Reshaping a minibinder against a Streptomyces PqqD family protein

A tryptophan, the largest of side chains, marks the binding site on the target, a PqqD family protein from Streptomyces. It lies in a loop just beyond a helix, and the site extends from there across neighbouring helices and strands.

The target sequence is MPLADTRRLRLVGSLHLQPGPEGTAQVVDDRTFTAAHVNTSARILLEALREPRTQEDLQAIFAKAADCSQKETVGPVARLVEELVEYGWVEEVDGEA

The starting minibinder, 80 residues long, is SDDAELMQAMEDALQTPPSDIKKSLKSSKKILRFLEKRRSRRARRNARLIRKQIKKLEYALKNGIYDDFQIHLVVAAAPQ

Predicted complex (target, then binder):
């Protein structure tokens, strides 16, 4: 439990977000030739990831958007981040290595 | 042709609202069918991702349970 994820994540440069109807978005990744349609909640966090964010940052952003406690967002945000990593849509911002 | 059918399925998926789980599932199954005909490492990876998506969509339809974050992949094999 005390092992909070502190890495800063950001969308990879090949990923492009385009607004869709009713607050959704379309996602295109030029490097992997993947695309997706995402709901409003996912779009909000993907837009936030245009800048480097920790998981805790994403939890706070989603908690405010969903009008719920940040504690309630821990599970959903962790699952989202795992999914984004699996797709190759985020990179860790520590580029000095 | 198979390529034309794949392009149509991809376009349909991108035009389908994320809330339309049934249509998203139909498009995902079509895309998986074409990915399974290919032998590339990218196609195998993308097929694995689409199979996971299909399971999530089927679970949502069966149980009426929706994730907070919905990402509906449309994966193209590289053209060729």

All structures here are models, and the effect of each change on binding is computed, not measured. Each variant is compared with the working design, the best so far. Changes are always made in the binder, and residues in three-letter form belong to the target unless marked as the binder's.

Changing lysine 56 to tyrosine and leucine 73 to methionine gives a variant that is expected to be a weaker binder, and it is set aside. The lysine, in the binder's third helix, forms a salt bridge with target Glu83, whereas the tyrosine finds no steady partner. On the binder's strand, methionine keeps the leucine's contacts with Tyr87 and Trp89 and adds Thr34. Either change could be responsible.

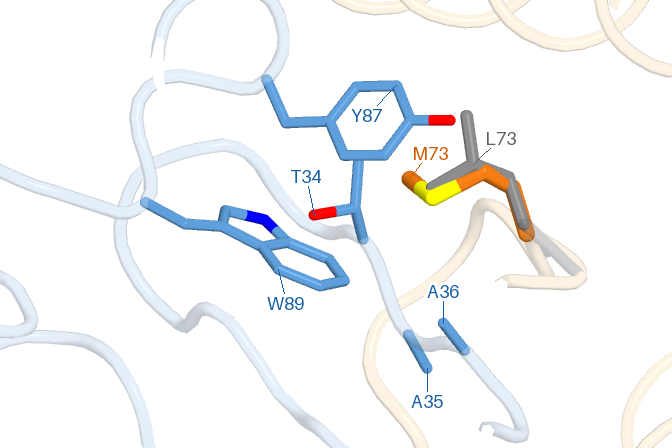
Leucine 73 to methionine near target Thr34, Tyr87 and Trp89, with the old side chain gray, the new one orange and target residues blue. Dashes in these pictures mark polar contacts in a single prediction; only those that persist from model to model count as bonds in the text.

With leucine 14 to histidine and isoleucine 71 to tryptophan, the score is about the same, so the working design stands. Histidine, in the first helix, trades the leucine's packing on target Ala35 and Ala36 for contact with Gln26. Tryptophan, on the strand, reaches Ala42 and Leu80 and hydrogen-bonds to Glu83, but gives up Trp89. The binder's Gln70 also loses a backbone bond to Asn39, so gains and losses may cancel.

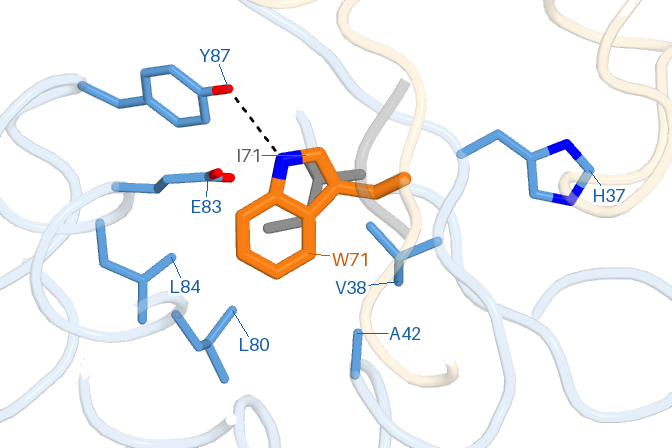
Isoleucine 71 to tryptophan among target Val38, Ala42, Leu80, Glu83 and Tyr87.

Alanine 13 to aspartate with leucine 14 to isoleucine is inferior by the score and is not kept. The alanine only grazes target His37, and aspartate makes no lasting contact. Isoleucine touches Gln26 but loses the backbone hydrogen bond to it, along with the packing on Ala35 and Ala36. Its branch near the backbone may fit this spot less well.

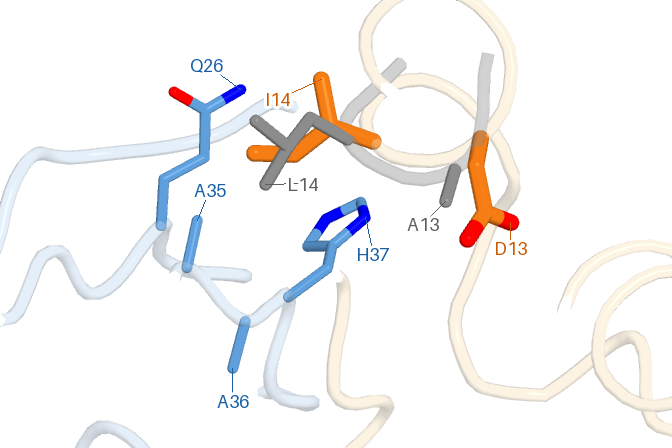
Leucine 14 to isoleucine and alanine 13 to aspartate beside target Gln26, Ala35, Ala36 and His37.

The variant carrying lysine 56 to arginine and aspartate 68 to glutamate is expected to be a stronger binder and becomes the working design. Arginine preserves the salt bridge with target Glu83 and adds a hydrogen bond to Tyr87. Glutamate, in the loop before the strand, keeps the contacts with Asn39 and Phe62 and now also hydrogen-bonds to Ser41. Both side chains retain their charge while gaining reach, which plausibly helps.

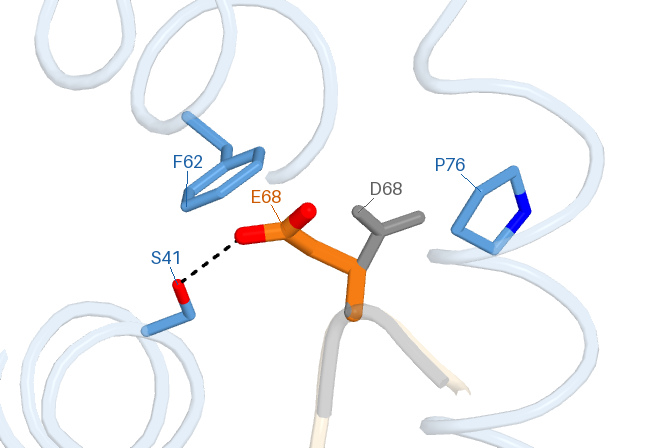
Aspartate 68 to glutamate near target Ser41, Phe62 and Pro76.

Phenylalanine 69 to isoleucine, paired with isoleucine 71 to glutamine, yields a weaker predicted binder, which is dropped. From its loop, the phenylalanine fills a largely hydrophobic pocket formed by target Ser41, Ala42, Leu45, Phe62, Pro76, Val77 and Leu80. The smaller isoleucine reaches all but Ser41. Glutamine loses Glu83 and sets a polar amide against Val38 and Trp89, probably a poor match for these nonpolar groups.

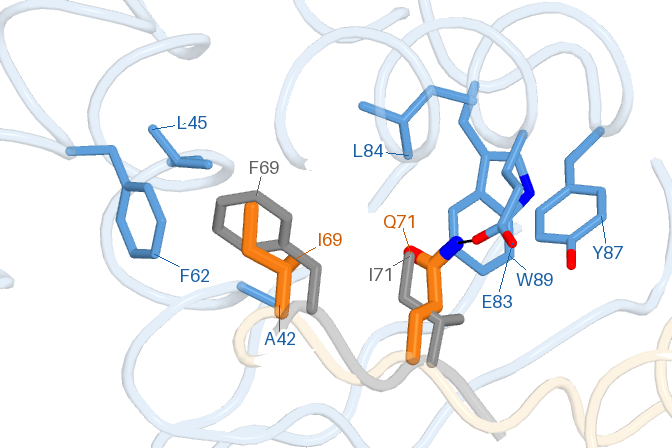
Phenylalanine 69 to isoleucine and isoleucine 71 to glutamine with target Ala42, Leu45, Phe62, Glu83 and Trp89.

When leucine 14 to arginine accompanies leucine 73 to valine, the variant is far inferior by the score and is discarded. Arginine retains only a backbone hydrogen bond to target His37. Valine still touches Tyr87 but appears too short to reach Trp89. Both positions thus surrender hydrophobic packing.

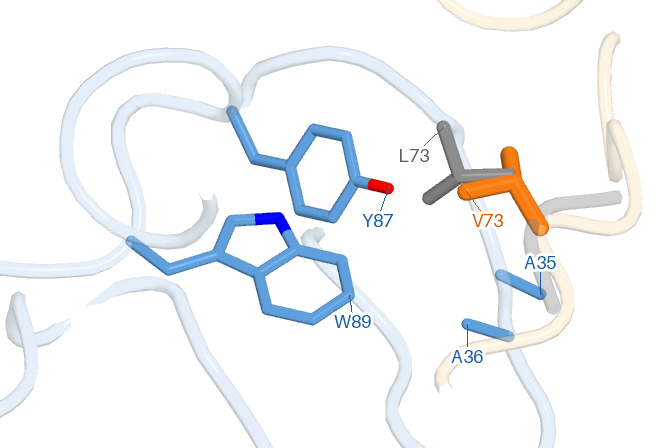
Leucine 73 to valine beside target Tyr87 and Trp89.

After proline 18 to valine and isoleucine 71 to glutamate, a much weaker binder is expected, and the working design stays. The proline, in a loop, rests against target Thr24, His37, Val38 and Asn39, and the isoleucine against Val38, Glu83 and Trp89. The variant cannot be placed reliably, so its contacts are unknown. Burying a negative charge beside Glu83 could be costly, as could losing the proline's rigidity.

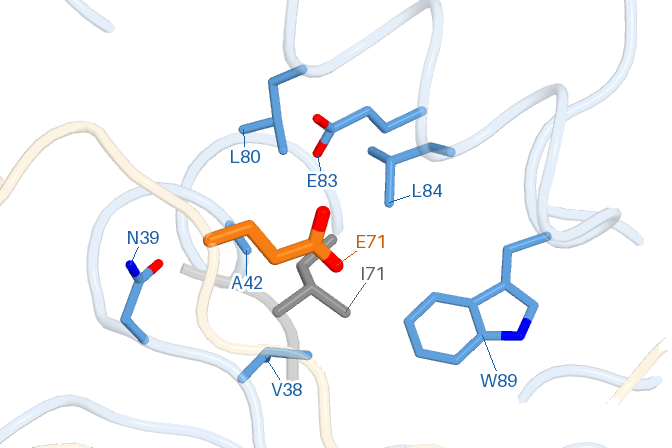
Isoleucine 71 to glutamate near target Val38, Leu80, Glu83 and Trp89.

Methionine 10 to arginine with asparagine 46 to leucine proves superior by the score, and both changes are carried forward. In the first helix, methionine has no steady contact and arginine merely brushes target Ala35. In the third, asparagine skims Thr32 and Thr34, while leucine settles against Phe33. Covering that aromatic ring is a likely benefit, although neither change is tested alone.

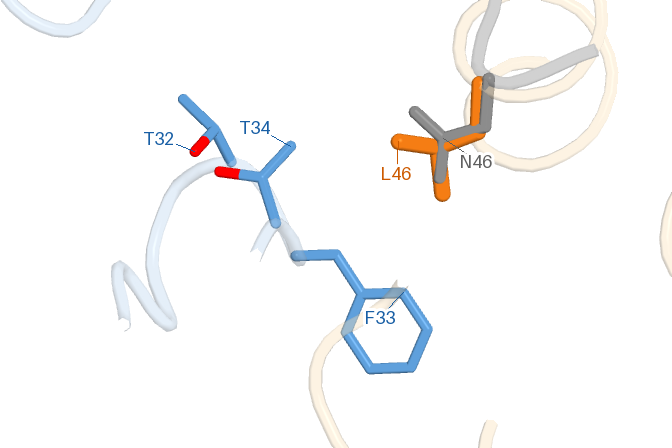
Asparagine 46 to leucine beside target Thr32, Phe33 and Thr34.

Arginine 41 to lysine and histidine 72 to asparagine together give a variant expected to be a stronger binder, and it takes over as the working design. Position 41, in the third helix, has no steady target contact before or after. Position 72 pairs with His37 through the strand's backbone in both designs. The contacts do not explain the gain.

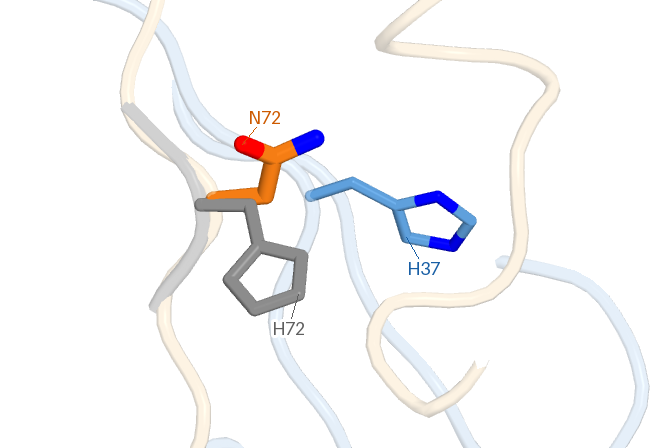
Histidine 72 to asparagine opposite target His37.

Changing leucine 14 to alanine and threonine 16 to isoleucine leaves the design far inferior by the score, and neither change is kept. Both positions hold their backbone bonds to target His37, so the loop at 16 shows no difference in contacts. Alanine, however, loses the bond to Gln26 and the packing on Ala36 and His37, suggesting that a methyl group is too small here.

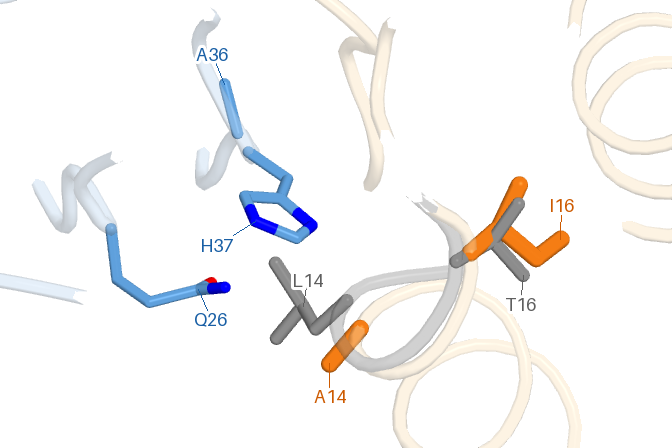
Leucine 14 to alanine and threonine 16 to isoleucine near target Gln26, Ala36 and His37.

The variant with glutamine 70 to aspartate and leucine 73 to isoleucine is expected to be a much weaker binder and is set aside. Glutamine, just before the strand, grips target Asn39 through both backbone and side chain. Aspartate gains a salt bridge with Arg79 but loses most of that grip. Isoleucine loses Thr34, and the binder's Arg42 and Leu46 leave Phe33. A new charge pair does not seem to repay such scattered losses.

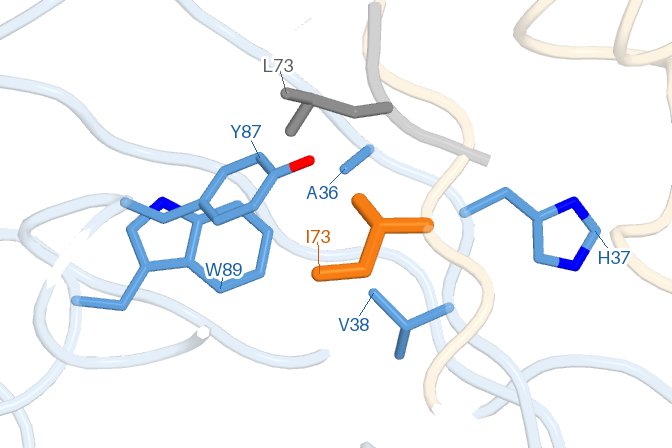
Leucine 73 to isoleucine near target Tyr87 and Trp89, with the old binder laid onto the new pose.

For leucine 49 to isoleucine with glutamate 68 to lysine, the result is far inferior by the score, and the working design holds. In the third helix, isoleucine lies against target Glu86 and Tyr87, as leucine does. Lysine reverses the charge at 68 and exchanges Ser41 for Pro76. The binder's Arg56 and Gln70 also lose hydrogen bonds, to Tyr87 and Asn39, so the disturbance may spread well beyond the loop.

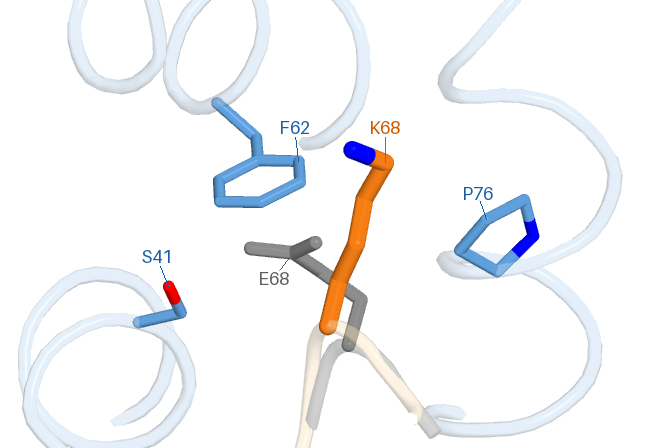
Glutamate 68 to lysine among target Ser41, Phe62 and Pro76.

A variant combining valine 74 to threonine with alanine 76 to isoleucine is expected to be a weaker binder and is not adopted. Threonine preserves the strand's pairing and packing with target Ala35. In the following loop, isoleucine keeps the backbone bond to Phe33 but swaps Thr34 for Asp30. Its bulk may shift the binder, whose Leu46 no longer meets Phe33.

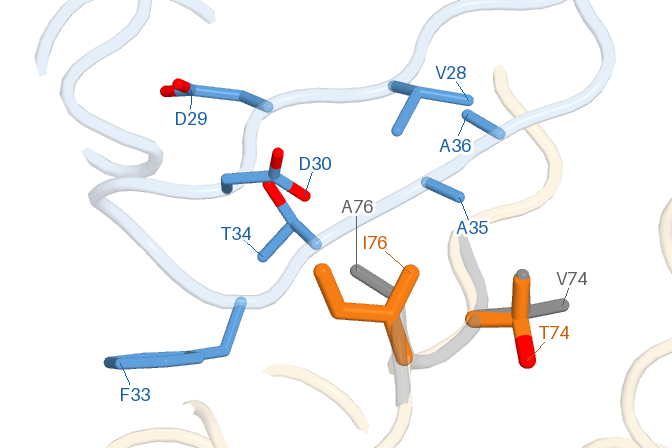
Alanine 76 to isoleucine and valine 74 to threonine along target Asp30, Phe33, Thr34 and Ala35.

Leucine 73 to alanine with alanine 77 to proline is far inferior by the score and is discarded. Alanine 73 touches target Tyr87 but loses Thr34 and Trp89, and the proline, in the loop beyond, almost lets go of Phe33. As with valine, shortening position 73 probably leaves a gap against the tryptophan.

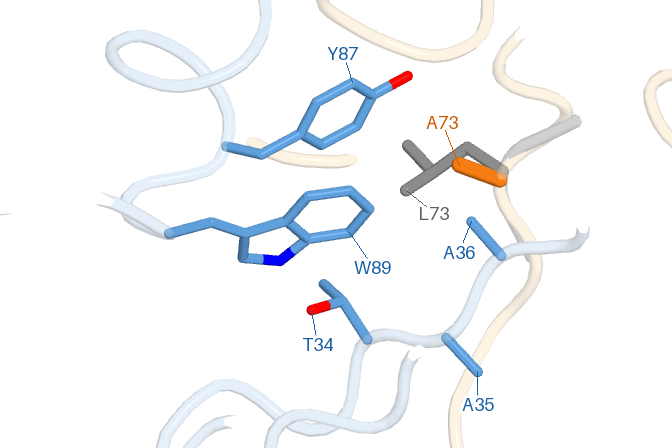
Leucine 73 to alanine near target Thr34, Tyr87 and Trp89.

With alanine 4 to aspartate and phenylalanine 69 to proline, the variant is expected to be a much weaker binder and is dropped. Position 4, in the first helix, has no steady target contact either way. Proline misses Pro76 and Val77 in the pocket, and the binder's Leu14 loses most of its contacts. An underfilled pocket and a constrained loop are plausible causes.

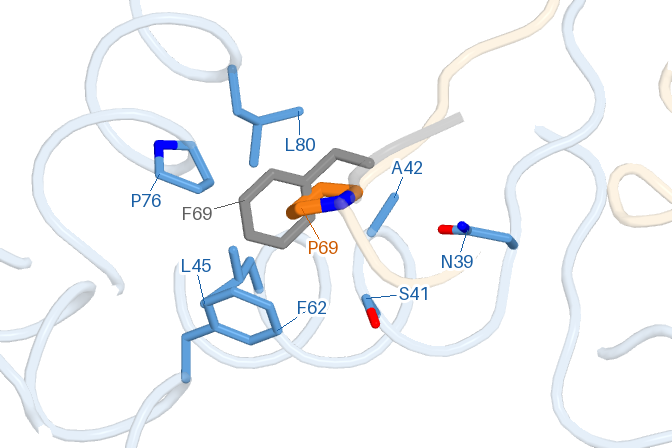
Phenylalanine 69 to proline among target Ala42, Leu45, Phe62, Pro76 and Leu80.

Introducing leucine 49 to arginine and glutamine 70 to tyrosine gives a design far inferior by the score, which is not kept. No trustworthy arrangement of the complex emerges, so the new contacts cannot be read. Arginine may suit the leucine's place on target Tyr87 poorly, or tyrosine may crowd Asn39, where glutamine fits closely.

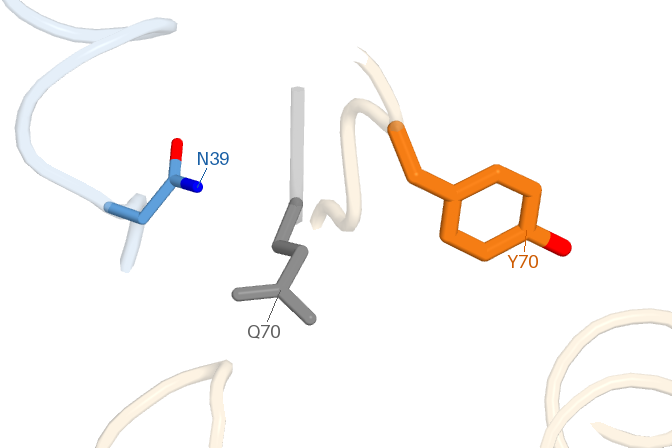
Glutamine 70 to tyrosine near target Asn39, with the variant laid onto the earlier design's pose.

Arginine 56 to histidine with valine 74 to threonine leaves predicted binding about level, and the working design remains. Histidine gives up the interactions with target Glu83 and Tyr87, so that salt bridge appears dispensable here. Threonine, similar in shape to valine, again preserves the Ala35 contacts. This points toward isoleucine 76 as the likelier cost in the earlier pairing.

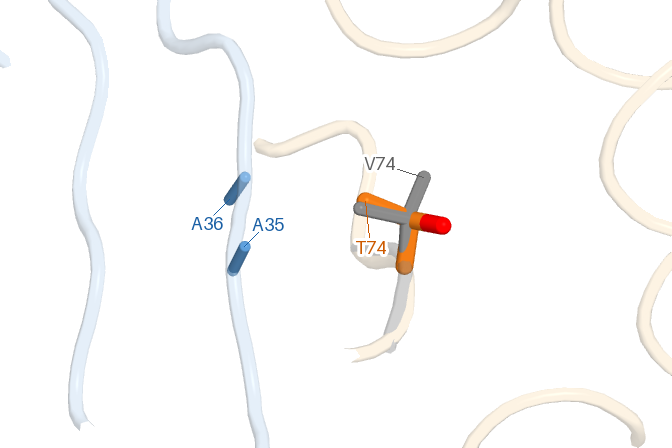
Valine 74 to threonine beside target Ala35 and Ala36.

The best design carries methionine 10 to arginine, arginine 41 to lysine, asparagine 46 to leucine, lysine 56 to arginine, aspartate 68 to glutamate and histidine 72 to asparagine. It is expected to be a much stronger binder than the start, and its interface is modelled with confidence.

Its sequence is SDDAELMQAREDALQTPPSDIKKSLKSSKKILRFLEKRRSKRARRLARLIRKQIKRLEYALKNGIYDEFQINLVVAAAPQ

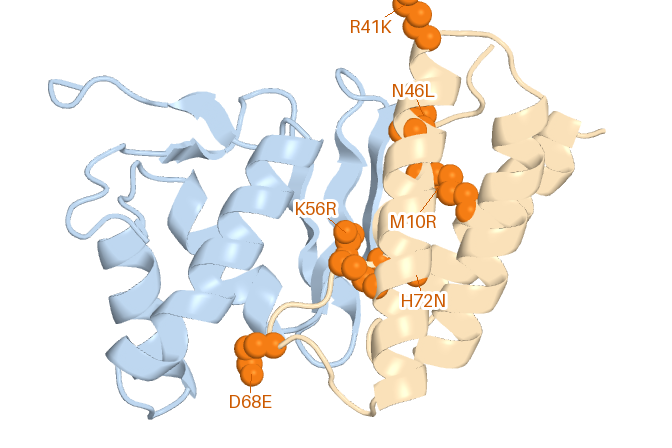
The whole final complex, with the target pale blue, the binder pale orange and side chains that differ from the start as orange spheres.

For this target, the predictions favor a binder whose backbone, from positions 70 to 76, pairs with Asn39, His37, Ala35 and Phe33, supported by well-fitted nonpolar side chains. They favor phenylalanine at 69 in the pocket by Phe62, a large hydrophobic residue at 71, and leucine at 73 reaching Tyr87 and Trp89. Leucines at 14, 46 and 49 cover His37, Phe33 and Tyr87, with proline 18 also resting on His37. Among polar residues, glutamate at 68 suits Ser41 and glutamine at 70 suits Asn39, while 56 and 74 allow some latitude.

Because changes come in pairs, the cautions are inferences. The predictions argue against shrinking 14, 69 or 73, branching 14 or 73 near the backbone, placing glutamine or glutamate at 71, reversing the charge at 68, and adding bulk at 70 or 76.